# Designing a minibinder against a Bacillota reverse transcriptase

A protein surface that mixes oily and charged groups poses a double problem. A binder has to cover the nonpolar side chains closely enough to exclude water, yet any polar group it buries needs a new hydrogen-bonding partner. The site on this reverse transcriptase from Bacillota was such a surface: mostly helical, with leucines, isoleucines and tyrosines lying among arginines and lysines, and a short loop alongside.

The target sequence, which may represent one domain of the enzyme: MRWNLKLYTTGWLNYYAIAGMRSRIQELNRWLKRRIRMYIWKQWKRPKTRIGNLIALGMSVYWAHKNGYTGKGYWRVAGSGILNHTLTDKYLESLGYDDIAKKYEVLHLNY

The starting binder, a helical design of 87 residues: GLKKEEKALIAKIKADTKELKSLAKDIKKTSKDVDKDAKDNDYPKFMKDQNKFGDLMIRYNIVDLARRRATFALIDVEEEIKDEEDN

Folding the sequences together gives this model.
Amino acid sequence: MRWNLKLYTTGWLNYYAIAGMRSRIQELNRWLKRRIRMYIWKQWKRPKTRIGNLIALGMSVYWAHKNGYTGKGYWRVAGSGILNHTLTDKYLESLGYDDIAKKYEVLHLNY
Amino acid sequence: GLKKEEKALIAKIKADTKELKSLAKDIKKTSKDVDKDAKDNDYPKFMKDQNKFGDLMIRYNIVDLARRRATFALIDVEEEIKDEEDN
């Protein structure tokens, strides 16, 4: 089906673009943090290292042992509750991550 | 008038397009740098390049939105010019 409603299209596309920008930046922010978590998980590599680090980051001994031997891929683990609740936003900021959602809220006011 | 506004919008779209092309190149290069840093286990450099990648992506999205808004405005201005010419 072909739509040739210029007035509707122009107004709708402008509205849609504005309304979606904050959501896109928040999604990018989550994607970047997931990539950092994936890198950290990959670097830990061995189950013993992963278990020790999960415990150090506040996971129970039971759950750390259960998750340390996961067969799941790095990207899948990086998006899971395992790393979201241990490699928290606060922890990633302490490692040097600059939260782009905060930056966007300042920068969009100035452009 | 309308013709002056049209010319200004065309110039803005052209400038934004040029910046987006430059940002795309920088984003691609920075993405490769991040991947290399991860492979090298260079954690401090990985975080620095990841933050740079994030900064470039913010700028890209801001400029891209501004260009889209300028494009919509140009369409409206060109339709208004046609309306004046049809009268």

All structures and outcomes here were computed rather than measured, so every effect on binding is a prediction. Each round mutated the best binder so far, called the reference, and compared the variant with it.

Round 1. The double mutation Y43K/Q50I was strongly favored by the calculation and became the reference. The starting design had no reliable placement on the target, whereas this variant settled into a defined one. At the beginning of the binder's second helix, Lys43 lay against target Tyr39 and made a backbone hydrogen bond to it. Two turns along, Ile50 nestled among target Leu32, Ile36 and Tyr97. Replacing a polar amide with a hydrocarbon plausibly suited that oily patch, but the mutations arrived together, so neither could be given sole credit.

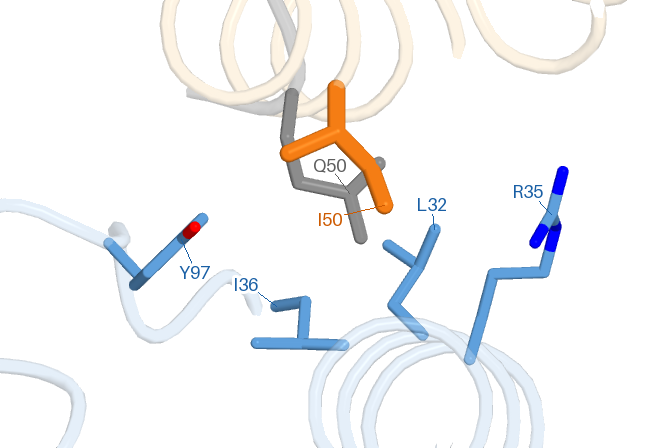
Q50I is shown beside target Leu32, Arg35, Ile36 and Tyr97, with the old side chain in gray, the new one in orange and target residues in blue. Only one of the repeated predictions is pictured each time, with dashes for its possible hydrogen bonds; some don't hold up in repeat predictions, and the text doesn't count them.

Round 2. F46L was strongly disfavored. In the reference, Phe46 on the second helix rested against target Ile36 and Tyr39; with leucine there, the binder could no longer be placed with confidence. Leucine is also hydrophobic, which suggests that the size and flat face of the ring mattered as well.

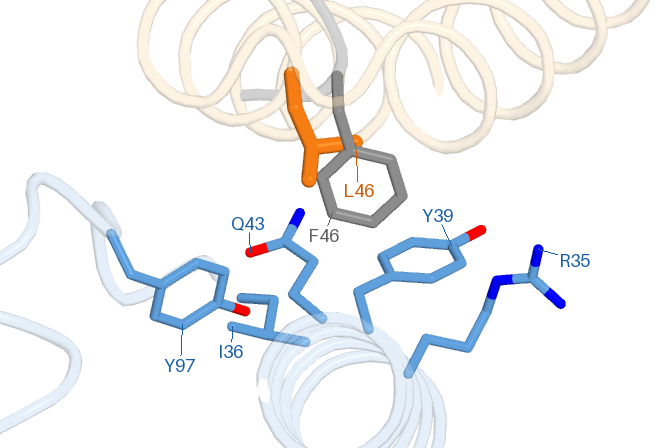
Target Arg35, Ile36, Tyr39, Gln43 and Tyr97 are drawn around F46L.

Round 3. A15K left the calculation essentially indifferent, and the reference was kept. Position 15 lay on the binder's first helix, where neither alanine nor lysine made lasting contact with the target. The added charge presumably just faced water.

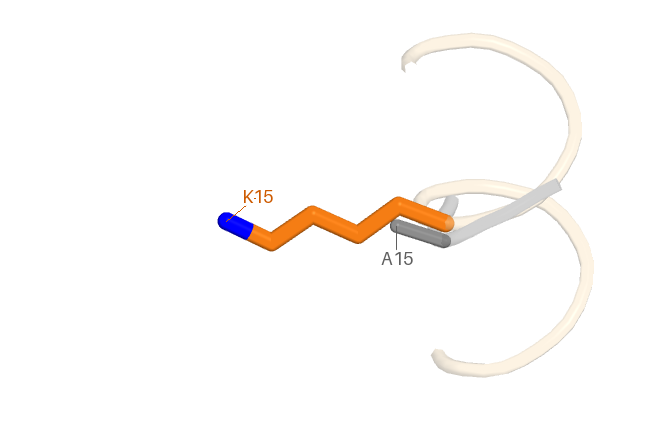
A15K is shown with no target residue near enough to draw.

Round 4. The calculation disfavored I50A/N51Q. Binder Ala50 only grazed target Leu32, giving up the patch that isoleucine had covered. Next door, binder Asn51 had hydrogen-bonded to the backbone of Gly96 and Asp98 in the target's loop, while Gln51 merely brushed target Asp98 and Lys103. New contacts elsewhere, including binder Phe53 against target Trp31, evidently did not compensate. Either mutation could have contributed.

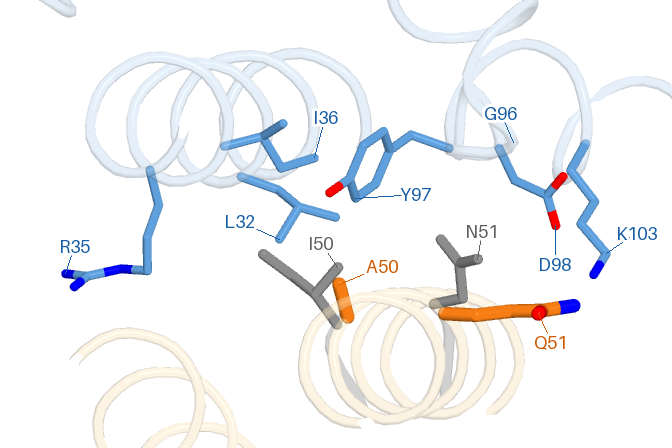
I50A/N51Q appears with target Leu32, Ile36, Gly96, Tyr97, Asp98 and Lys103.

Round 5. K43M/N51I was disfavored relative to the reference. Binder Met43 lay against target Tyr39 and Ile40 but lacked the backbone hydrogen bond, and binder Asn41 lost its bond to that tyrosine. Binder Ile51, whose side chain cannot form hydrogen bonds, only skimmed the target loop. The lost polar contacts probably outweighed new packing on target Tyr104 and Tyr111.

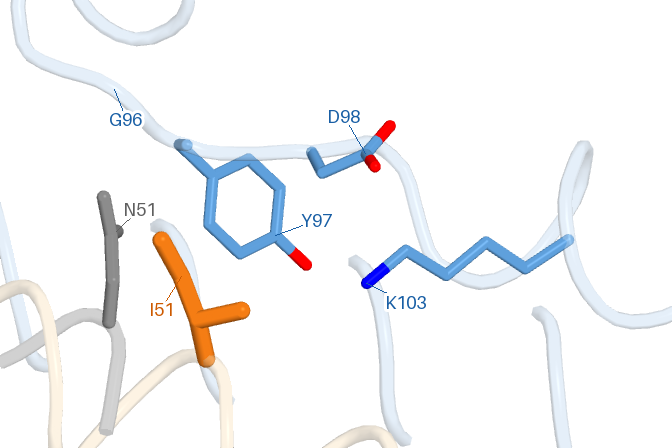
N51I is shown near target Gly96, Tyr97, Asp98 and Lys103.

Round 6. With D35E/F46L, the design was heavily disfavored. Asp35 on the binder's first helix had formed a salt bridge with target Arg35, but the variant gave no trustworthy arrangement in which to inspect the longer glutamate. Because F46L alone had been enough to do this, the round said little about position 35.

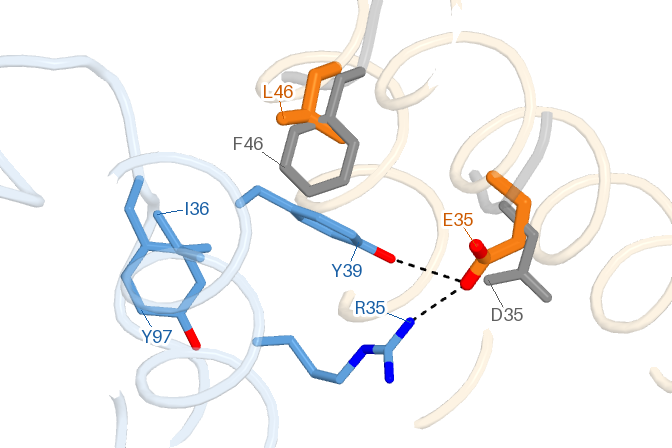
D35E/F46L is drawn with target Arg35, Ile36, Tyr39 and Tyr97.

Round 7. N51Q on its own was strongly disfavored by the calculation, and the binder lost its well-defined position. Glutamine carries the same amide as asparagine, one methylene farther out. Hydrogen bonds depend on distance and angle, so the shorter side chain probably matched the backbone of target Gly96 and Asp98 better. The contacts did not explain why the penalty had been milder alongside I50A in round 4.

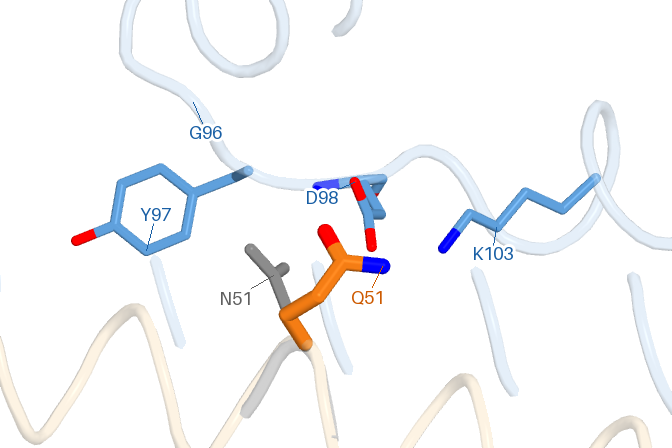
The N51Q variant is laid onto the earlier design's pose, beside target Gly96, Tyr97, Asp98 and Lys103.

Round 8. The calculation strongly disfavored F46R. Binder Arg46 still leaned on target Tyr39 and added a hydrogen bond to target Gln43, but it abandoned target Ile36. Binder Asn41 and Lys43 also lost their hold on Tyr39. A flexible, charged side chain seemed a poor substitute for the ring, in keeping with the shape requirement suggested by leucine.

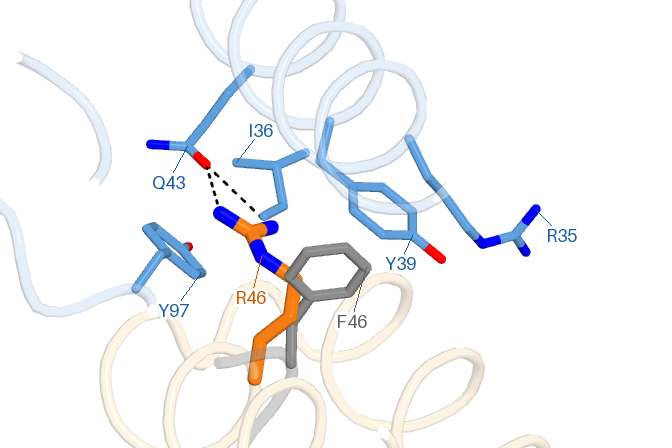
F46R is shown among target Arg35, Ile36, Tyr39, Gln43 and Tyr97.

Round 9. N41R was disfavored, leaving the reference unchanged. In the loop between the binder's helices, Asn41 had hydrogen-bonded to target Tyr39. Arginine instead lay against target Gln43 and bonded to its backbone. That exchange may not have repaid the cost of holding a long, mobile side chain still.

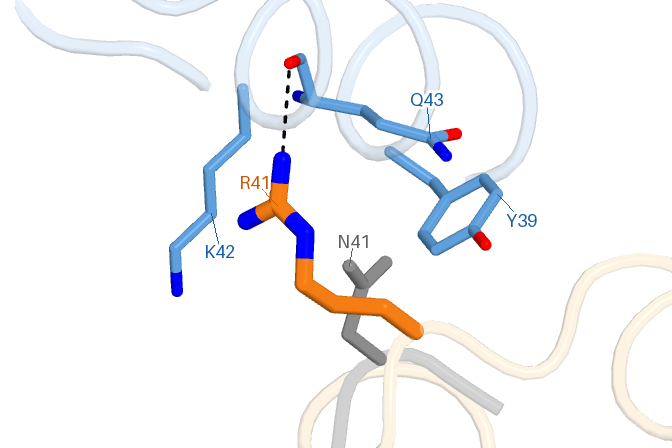
Target Tyr39, Lys42 and Gln43 are drawn beside N41R.

Round 10. M57Y/N61V was neither favored nor disfavored to any clear degree, and was not carried forward. Midway along the second helix, Tyr57 kept methionine's contact with target Leu28 and also reached target Ile25. Binder Val61 stayed against target Met21 and added target Ile25 and Tyr104, but gave up asparagine's hydrogen bond to target Arg24, which now paired with binder Asp64. Gains and losses may have cancelled; broader contact did not by itself improve predicted binding.

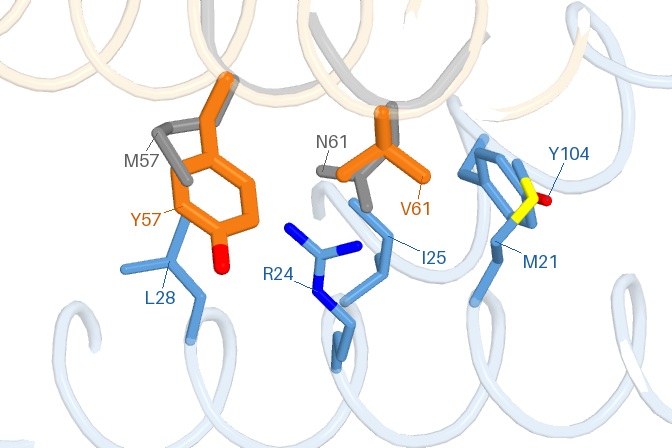
M57Y/N61V appears with target Met21, Arg24, Ile25, Leu28 and Tyr104.

Round 11. I58R/D76E was heavily disfavored by the calculation, which found no dependable placement for it. Binder Ile58 had packed against target Ile100 and Lys103, whereas Asp76, far along the same helix, had only light contact with target Lys6 and Thr10. Putting a positive charge beside a hydrocarbon and a lysine seemed the likelier cause, although neither mutation was tested alone.

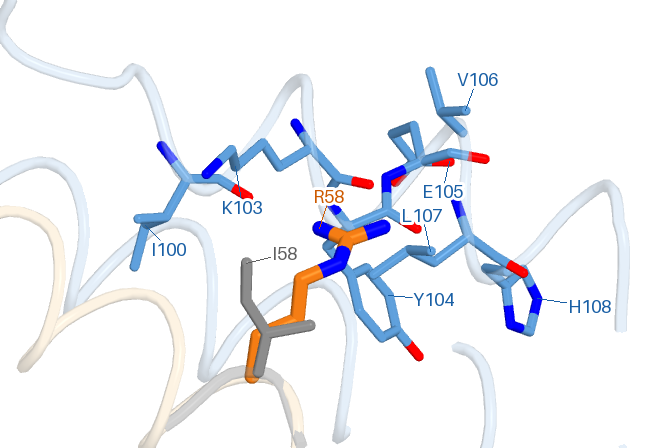
I58R is shown with the variant laid onto the earlier design's pose, near target Ile100, Lys103, Tyr104 and Leu107.

Round 12. The calculation favored K43T, and this variant became the reference. Binder Thr43 preserved the packing and backbone hydrogen bond with target Tyr39, while adding hydrogen bonds to target Tyr39 and Gln43. Binder Asn41 lost its own bond to the tyrosine. Threonine holds a hydroxyl close to the main chain, which probably suited these nearby partners better than lysine's distant amine.

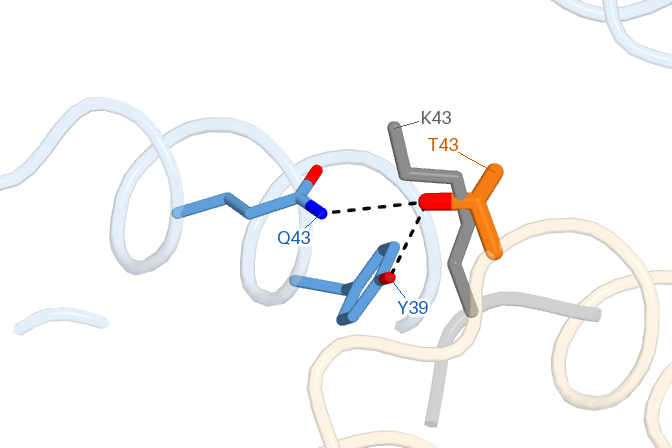
K43T is drawn next to target Tyr39 and Gln43.

Round 13. D42K made no appreciable difference and was not kept. This binder loop position only grazed target Tyr39 with either side chain, although neighboring Asn41 gained a hydrogen bond to target Gln43. Tolerance of a full charge reversal suggested that the side chain contributed little to the interface.

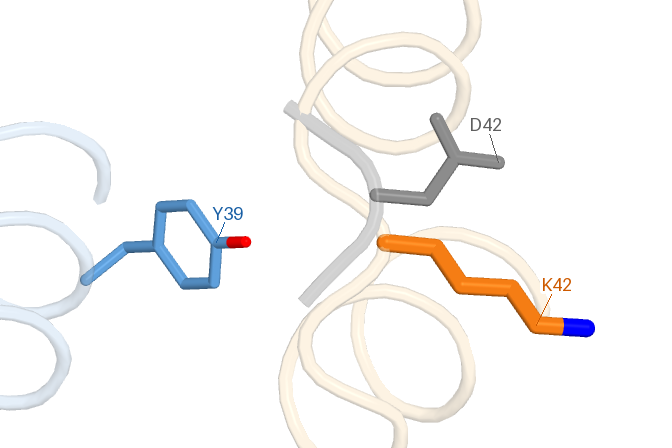
D42K is shown with target Tyr39.

Round 14. The pair T43P/N51Q was strongly disfavored. Proline, which has neither a backbone NH nor a hydroxyl, still touched target Tyr39 but made none of threonine's hydrogen bonds. Binder Gln51 kept a bond to the backbone of target Asp98 and lost the one to Gly96. Both changes removed polar contacts, and since N51Q had already been costly alone, proline's share remained uncertain.

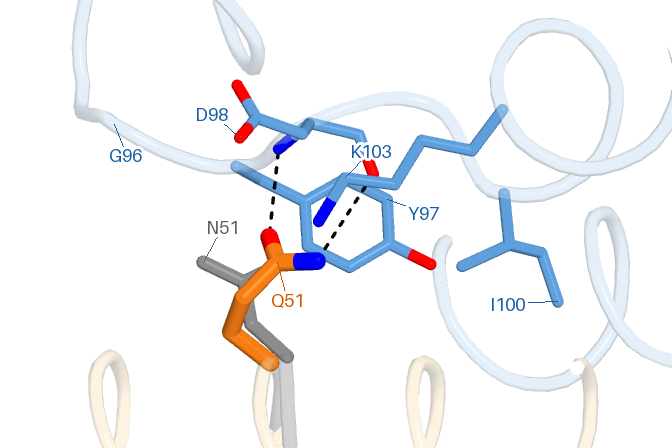
N51Q appears beside target Gly96, Tyr97, Asp98, Ile100 and Lys103.

Round 15. I58L was favored by the calculation and was carried into the reference. Binder Ile58 had contacted target Ile100 and Lys103; leucine kept Lys103 and exchanged Ile100 for target Ile25 and Tyr104. The two side chains are isomers, so shape was the likely explanation: moving the branch outward let this one span two helical segments of the target. Leucine's greater preference for helices may also have helped.

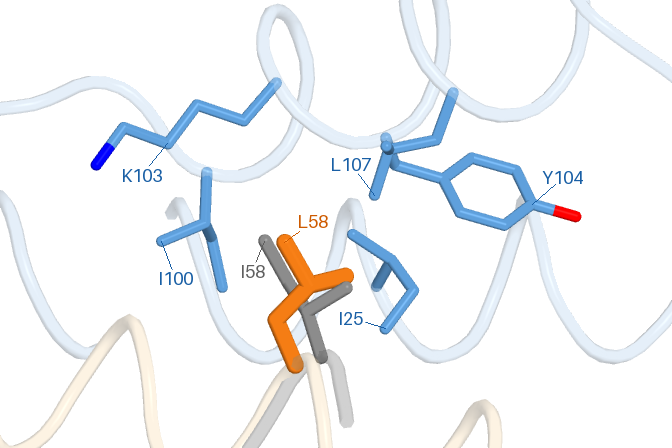
Target Ile25, Ile100, Lys103, Tyr104 and Leu107 are drawn around I58L.

Round 16. The calculation heavily disfavored N51M. Binder Met51 made no persistent target contact, so the bonds to the backbone of target Gly96 and Asp98 disappeared, and binder Ile50 also parted from target Tyr97. Together with the glutamine and isoleucine variants, this suggested that the position needed both an amide and a short reach.

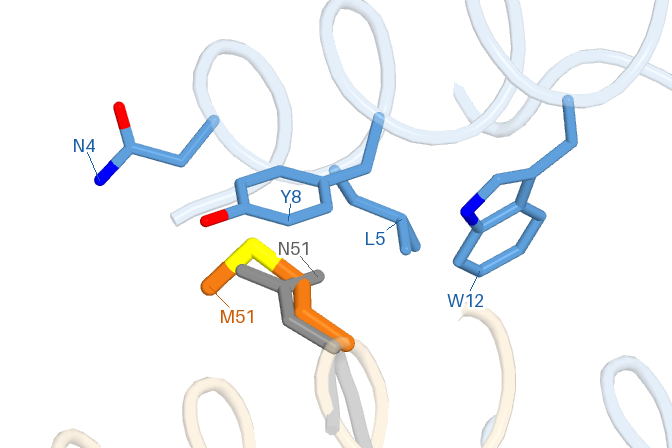
N51M is shown with the old binder laid onto the new pose, near target Asn4, Leu5, Tyr8 and Trp12.

Round 17. T43K/I50F was strongly disfavored, and the reference stood. Binder Lys43 had no stable contact where threonine had held target Tyr39. Binder Phe50 met the same target residues as isoleucine (Leu32, Arg35, Ile36 and Tyr97), but binder Phe46 lost its contact with Ile36. The larger ring may have crowded its neighbor, though that effect could not be separated from the loss of threonine.

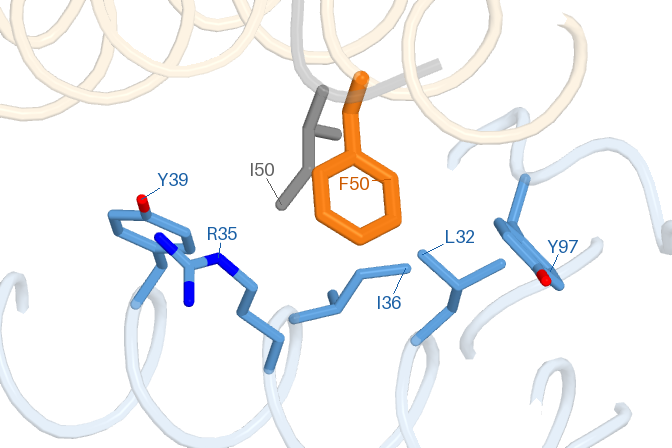
I50F is drawn among target Leu32, Arg35, Ile36, Tyr39 and Tyr97.

The best design overall came from round 15. It differed from the start by Y43T/Q50I/I58L, was strongly favored over it, and had a confidently predicted interface.

Its sequence: GLKKEEKALIAKIKADTKELKSLAKDIKKTSKDVDKDAKDNDTPKFMKDINKFGDLMLRYNIVDLARRRATFALIDVEEEIKDEEDN

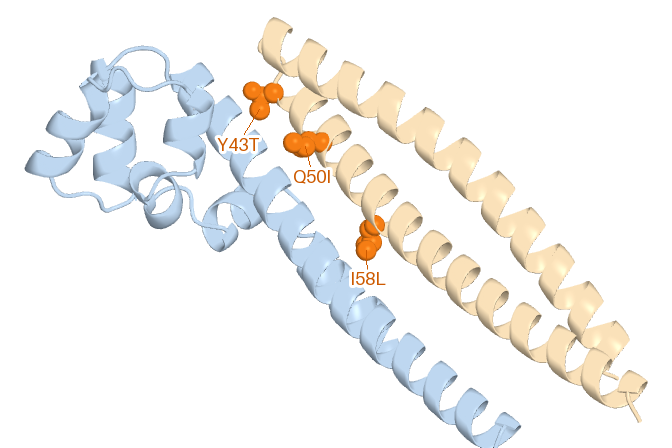
The whole final complex is shown with the target in pale blue, the binder in pale orange and the side chains that differ from the start as orange spheres.

What this target wanted, according to the predictions, was a long helix carrying closely fitted hydrophobic side chains beside short polar ones. The calculation favored an aromatic Phe46 against target Ile36, Tyr39 and Tyr97, a branched Ile50 in the patch around target Leu32, and Leu58 reaching target Ile25 and Tyr104. Among the binder's polar residues, it favored Thr43 hydrogen-bonding to target Tyr39, Asn51 bonding to the backbone of target Gly96 and Asp98, and asparagine over arginine at position 41.

The final model also held salt bridges from binder Asp35 to target Arg35, binder Asp55 to target Lys103, and binder Glu79 and Asp83 to target Arg2. Binder Met47, Phe53, Leu65 and Phe72 extended the nonpolar face. None of these positions was varied alone, so their individual worth was unknown.

The predictions argued against replacing binder Phe46 or Asn51, even with residues as similar as leucine or glutamine. Less certainly, because the evidence came from paired mutations, they argued against shrinking or enlarging binder Ile50, putting a positive charge at position 58, or removing the hydrogen bonds at position 43. Binder positions 15 and 42, and 57 and 61 together, tolerated the changes tried without any clear gain in predicted binding.